# Side-chain replacements in a minibinder against BLOC-1 subunit 5

The target is biogenesis of lysosome-related organelles complex 1 subunit 5, from Saprolegniaceae.

Target sequence: MSAPSGSNTNVTLGRKLIEELQQMGAQVPIEFIKVQDMLEACERNAMQVAANIADARREKSQQRLKGNEALLKEQSDMFDKISQTYKKLAQDDEWIKK

Starting minibinder: SSKFNNDDDIDDLDEETKEVAKSFKKIIKEFTKAGKKLVKELGEEGKKILIILIKFFQQFLKNL

Folding the sequences together gives this model.
């Protein structure tokens, strides 16, 4: 919960790109819009977990803190795996060719 | 949930956190499916942009 507008800049970049392409008359694939929607939903979930961490620290609850920190780490780990999966698929797509 | 591999860990979460965990599991499943399809539909520049967007989100998570 540290940034007033900085977090929006990182996540909203994809939303701005979609809007600019559509204004230029380019078609944006529906799956790209879905991915951006899902990134925004994940942002809201991560911000909720960060708020829970702050609450757990004020309550001095190590159990609640540990659980929420594990969830945030799981989100990060899953996105690392997704990034690796997409990079691999991009290489395979060049290999396969139509 | 199966994503955590430990039922006891999930049961220790408060209700708000349990709801976030369930929502995240559904989103990741759909995200993986949509992203795989998207990679095959995008041209080379679009694939690079998708990877950059995911990298920005990973950076956002690290700054939390």
């Amino acid at each position: 919960m540290s940034a007033p507008s900085g977090s929006n800049t990182n996540v909203t970049l994809g939303r701005k790109l979609i809007e600019e392409l559509q204004q230029m008359g380019a078609q944006v694939p529906i799956e790209f819009i879905k991915v951006q929607d899902m990134l925004e939903a994940c942002e809201r979930n991560a911000m909720q977990v960060a708020a829970n961490i702050a609450d757990a620290r004020r309550e001095k609850s190590q159990q609640r803190l540990k659980g929420n920190e594990a969830l945030l780490k799981e989100q990060s780990d899953m996105f690392d795996k997704i990034s690796q999966t997409y990079k691999k698929l991009a290489q395979d797509d060049e290999w396969i060719k139509k | 949930s199966s994503k955590f591999n430990n039922d006891d860990d999930i049961d220790d979460l408060d209700e708000e956190t349990k709801e976030v965990a369930k929502s995240f599991k559904k989103i990741i499943k759909e995200f993986t499916k949509a992203g795989k399809k998207l990679v095959k539909e995008l041209g080379e520049e679009g694939k690079k942009i998708l990877i950059i967007l995911i990298k920005f989100f990973q950076q956002f998570l690290k700054n939390l």

All structures and changes in binding described here are computed predictions, not measurements.

## A34Y

A34Y lowers predicted affinity. Ala34, in the binder's second helix, only grazes the target's Glu31 and Val35. Tyrosine may be too bulky here, but the complex cannot be modelled reliably enough to tell. The starting design remains the template, the best so far, on which replacements are made.

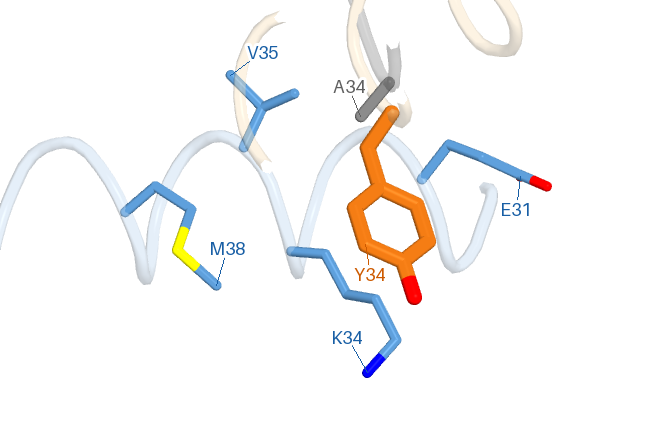
A34Y near target Glu31, Lys34, Val35 and Met38, with the old side chain gray, the new one orange and target residues blue. Each close-up shows one of several predicted models, with close polar atoms joined by dashes; only those that persist from model to model count as bonds in the text.

## E30L and T32I

Together, E30L and T32I have a negative predicted effect. In the template, binder Glu30 rests on the target's Met38, while Thr32 hardly reaches its Ile82 and Tyr86. Greasier side chains might seem to suit such neighbours, but the new binding position is uncertain, and neither replacement can be singled out.

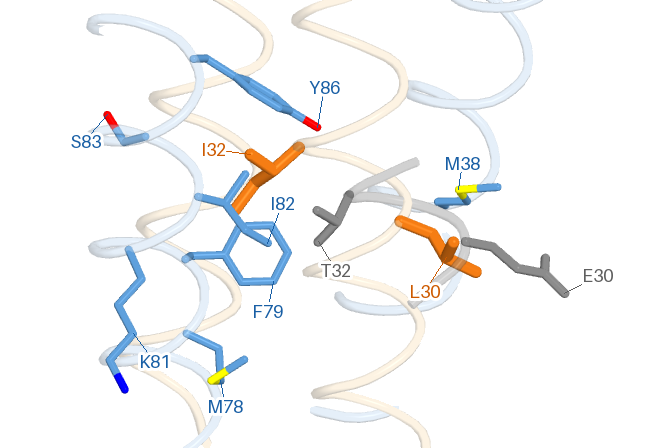
E30L and T32I, laid onto the template's pose, near target Met38, Ile82 and Tyr86.

## A21I and F57D

Predicted affinity is lower with A21I and F57D. Binder Ala21 touches the target's Leu71, and Phe57, in the third helix, nestles among target Val11, Leu39, Cys42, Glu43 and Phe79. Aspartate would put a charge in this largely nonpolar site, beside an acid. That is a plausible cost, though no dependable structure emerges and Ile21 may contribute.

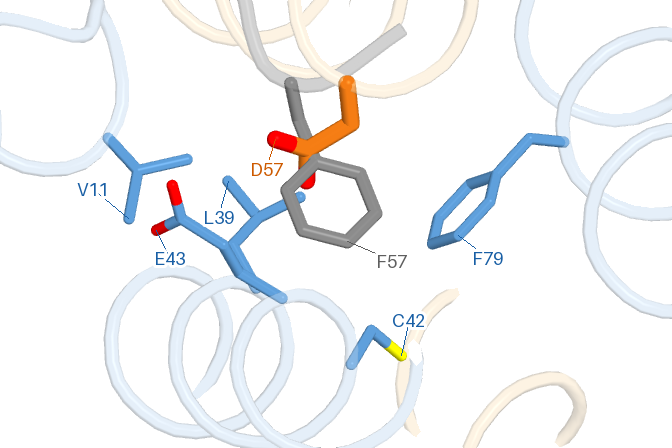
F57D among target Val11, Leu39, Cys42, Glu43 and Phe79.

## I27M and T32I

Combining I27M with T32I gives much higher predicted affinity. Binder Met27 keeps isoleucine's contacts with target Met38 and Cys42 but leaves Ala41, and Ile32 now packs against the target's Thr85. The binder also shifts, bringing its Val39 onto target Ile96. Flexible methionine and the more hydrophobic isoleucine may let the second helix settle better, although their shares cannot be separated. This design becomes the template.

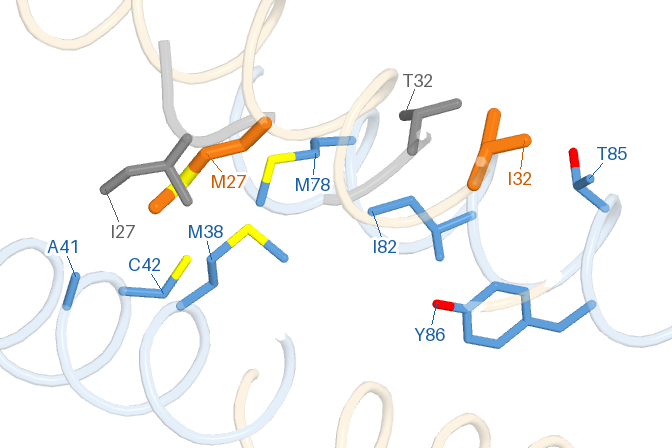
I27M and T32I with target Met38, Ala41, Cys42, Ile82, Thr85 and Tyr86.

## I54T and Q59H

The predicted effect of I54T with Q59H is negative. Binder Thr54 still meets the target's Ser83, Tyr86 and Lys87, and His59 lies closer against target Asn10 than glutamine does. Threonine offers less nonpolar surface than isoleucine, which may matter, but the pairing leaves the cause open.

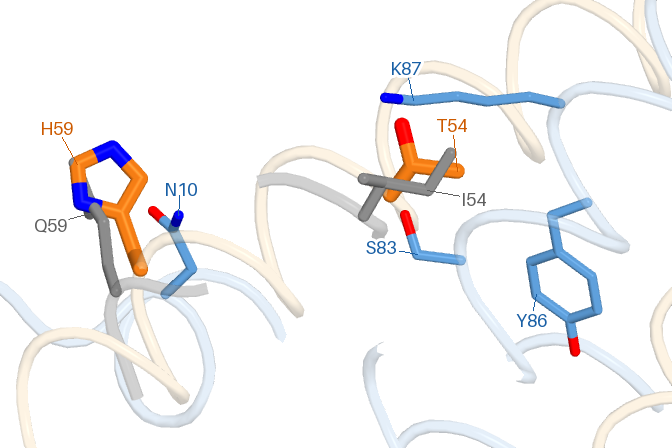
I54T and Q59H with target Asn10, Ser83, Tyr86 and Lys87.

## K37R

K37R keeps the positive charge, yet predicted affinity falls. Binder Lys37 forms a salt bridge with the target's Glu31. Arginine touches that glutamate without forming the bridge, and the binder shifts. Geometry seems to matter here as well as charge.

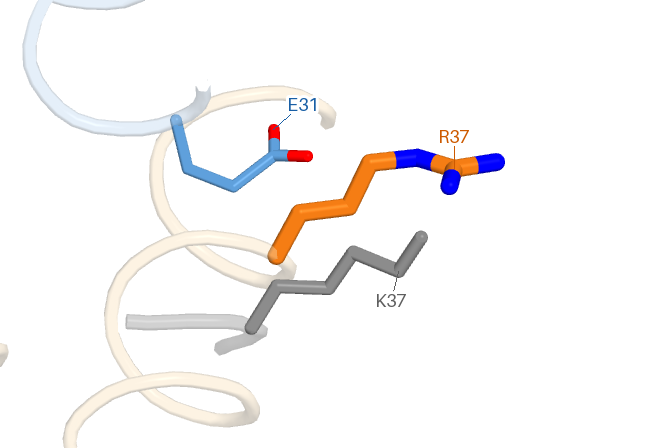
K37R beside target Glu31.

## A21P and K37Y

With A21P and K37Y, predicted affinity is far lower. The model finds no trustworthy placement, so only general chemistry can guide us. Proline is likely to disrupt the binder's second helix near the target's Leu71, and tyrosine cannot make lysine's salt bridge to target Glu31. Either or both could be responsible.

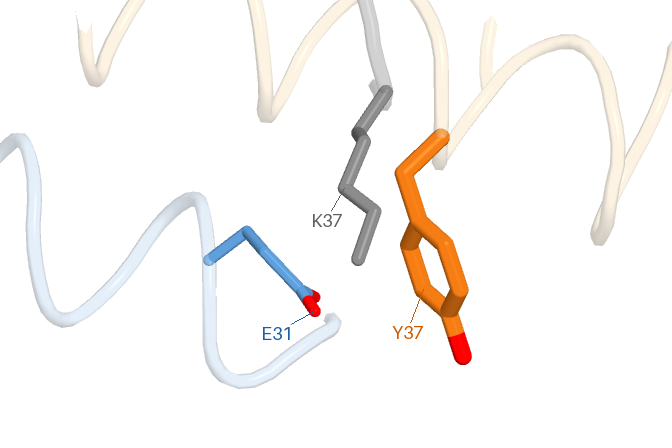
K37Y beside target Glu31.

## L53W

L53W has a strongly negative predicted effect. Tryptophan meets the same target residues as the binder's Leu53: Phe32, Val35 and Tyr86. Nearby, binder Lys47 loses its salt bridge to target Asp93. The large ring may crowd a site that leucine already fills, though the contacts alone do not account for so large a drop.

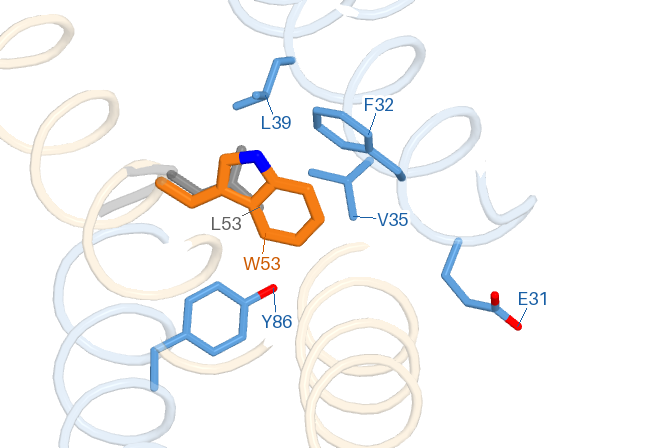
L53W with target Glu31, Phe32, Val35, Leu39 and Tyr86.

## E16K

Predicted affinity drops sharply with E16K. Glu16, near the start of the binder's second helix, merely brushes the target's Gln48, so its contacts offer no explanation, and the new arrangement is uncertain. Charge may be involved: an acid suits the start of a helix, and a lysine could repel the target's Arg64.

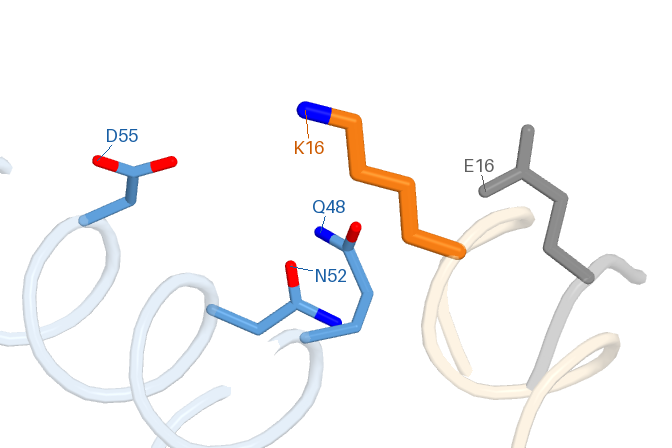
E16K near target Gln48, Asn52 and Asp55.

## K47Y

K47Y raises predicted affinity. Lys47, in the binder's third helix, touches target Ala90 and pairs with Asp93. Tyrosine gives up that salt bridge but spreads across the target's Tyr86, Lys87 and Ala90. The binder shifts too, and its Asp14 and Glu16 form salt bridges with target Arg64. Broad ring packing appears to be worth more here than the charge pair. This design is the new template.

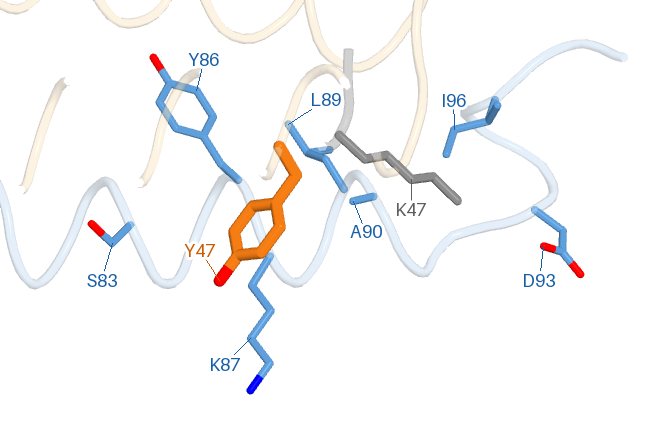
K47Y with target Tyr86, Lys87, Ala90 and Asp93.

## D12Q

D12Q leaves predicted affinity essentially unchanged. Asp12, in the binder's first helix, has a backbone hydrogen bond with the target's Gln63, whereas glutamine makes only glancing contact. That bond apparently contributes little, and the template keeps Asp12.

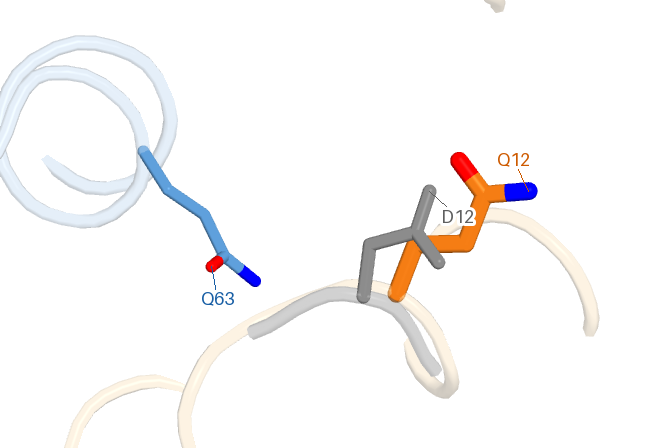
D12Q beside target Gln63.

## E30L

On its own, E30L has a large negative predicted effect. Leucine lies against the target's Met38 just as binder Glu30 does, so it gains no new partner. Elsewhere, binder Lys40 loses target Trp95, and binder Phe60 loses target Val11. The local contacts do not explain the penalty, but a hydrophobic neighbour evidently does not guarantee that leucine will help.

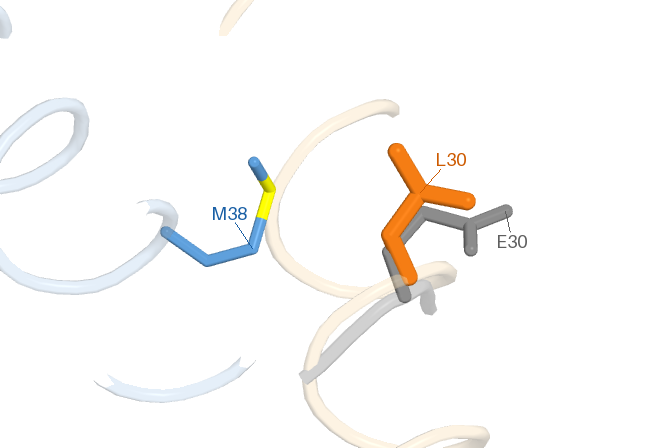
E30L beside target Met38.

## F56E

Predicted affinity is higher with F56E. Binder Phe56 lies against the target's Asn10, Leu13 and Gly14, where a loop runs into a helix. Glutamate packs with target Asn10, Val11 and Leu13 and hydrogen-bonds to the backbone of Thr12 and Leu13. The start of a helix exposes backbone NH groups, which a carboxylate can satisfy and a phenyl ring cannot, probably explaining the gain. Glu56 joins the template.

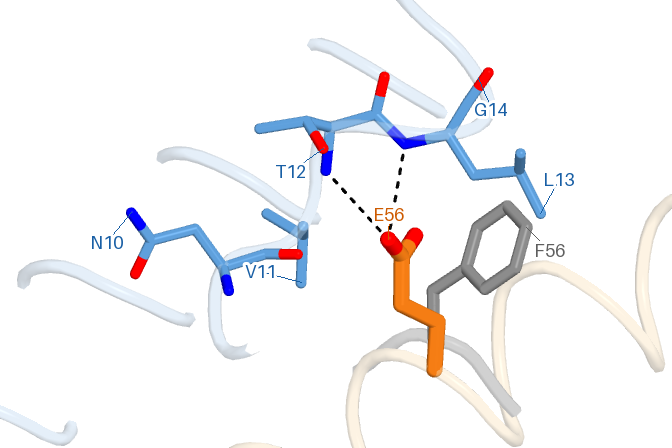
F56E with target Asn10, Val11, Thr12, Leu13 and Gly14.

## I28M and F31W

I28M and F31W together make predicted affinity much lower. Binder Met28 retains isoleucine's target partners, Met78, Phe79 and Ile82. Trp31 retains phenylalanine's, including Val35, Met38, Leu39 and Tyr86, and adds a hydrogen bond to the backbone of target Val35. The contacts thus reveal no obvious fault. A poorer fit in this hydrophobic core is possible, from either replacement.

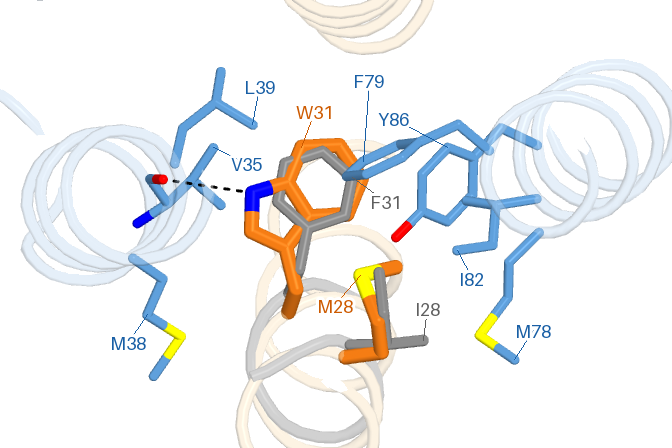
F31W and I28M with target Val35, Met38, Leu39, Met78, Phe79, Ile82 and Tyr86.

## Y47K

Restoring lysine through Y47K has a negative predicted effect. The binder's Lys47 keeps contact with target Ala90 but loses Tyr86 and Lys87, and the earlier bridge to Asp93 does not return. This supports the inference that the ring's packing is useful.

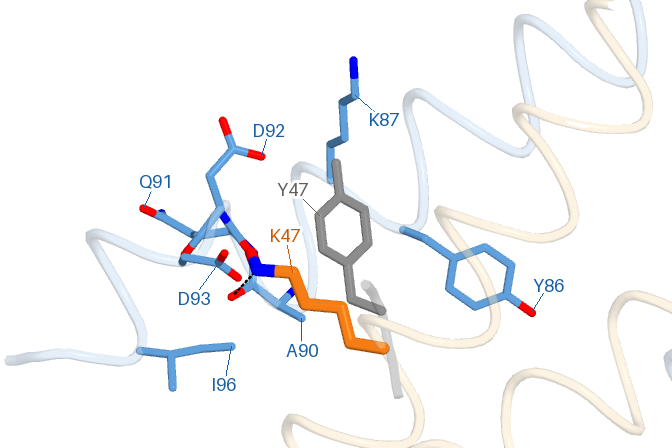
Y47K with target Tyr86, Lys87, Ala90 and Asp93.

## I54S

I54S lowers predicted affinity steeply. Binder Ile54 packs against the target's Phe79 and Tyr86, while serine scarcely reaches Phe79 and Ser83. Binder Val39 also loses target Tyr86 and Leu89. A small polar residue probably leaves the aromatic surface poorly covered, consistent with the milder loss in the design containing Thr54.

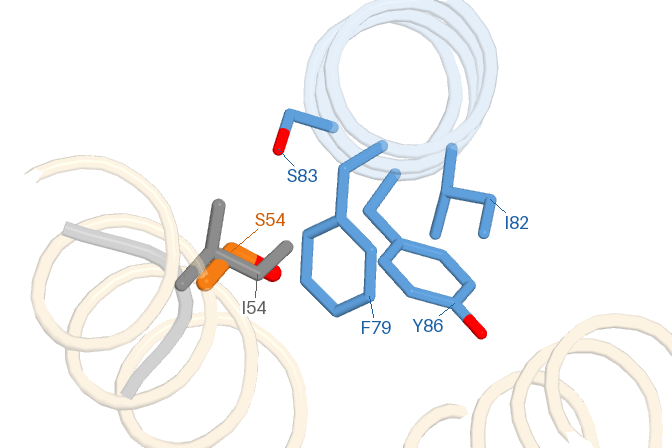
I54S with target Phe79, Ile82, Ser83 and Tyr86.

## I28V and Y47F

The predicted effect of I28V with Y47F is roughly neutral. The shorter binder Val28 holds target Met78 and Phe79 but loses Ile82. Binder Phe47 keeps target Tyr86 and Ala90, trading Lys87 for Leu89 and Trp95. The tyrosine hydroxyl may be dispensable, although opposing effects could cancel. Neither replacement is carried forward.

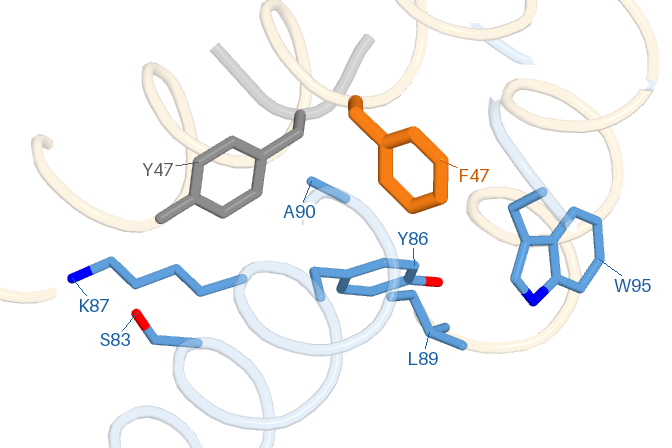
Y47F with target Tyr86, Lys87, Leu89, Ala90 and Trp95.

## The resulting design

The best design carries I27M, T32I, K47Y and F56E. Its predicted affinity is far higher than that of the starting minibinder, and its interface is modelled with confidence.

Final sequence: SSKFNNDDDIDDLDEETKEVAKSFKKMIKEFIKAGKKLVKELGEEGYKILIILIKEFQQFLKNL

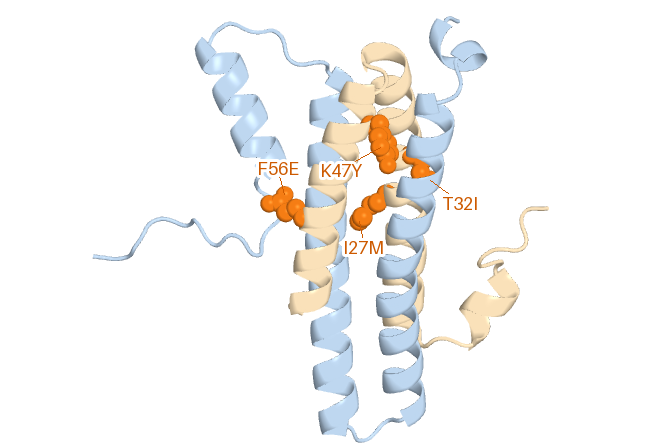
The final complex, with the target pale blue, the binder pale orange and side chains that differ from the start as orange spheres.

## What the predictions favor

The modelled interface rests on hydrophobic side chains from the binder's second and third helices. Binder Phe24, Ile28, Phe31, Leu53, Ile54 and Phe57 cover a target surface that includes Phe32, Val35, Leu39, Cys42, Phe79, Ile82 and Tyr86. Here the predictions favor keeping nonpolar residues of about the present size, with Met27 and Ile32 as a pair alongside.

Toward the edges, they favor an aromatic ring at binder position 47, against target Tyr86 and Ala90, and glutamate at 56, facing the backbone of target Thr12 and Leu13. They also favor retaining binder Glu16 near target Arg64, Glu30 on Met38, and Lys37 beside Glu31.

The binder replacements to avoid, by these predictions, are added bulk at 34 or 53, serine at 54, lysine at 16, leucine at 30 and arginine at 37. Proline at 21, tryptophan at 31 and aspartate at 57 are also suspect, though each appears only alongside another replacement.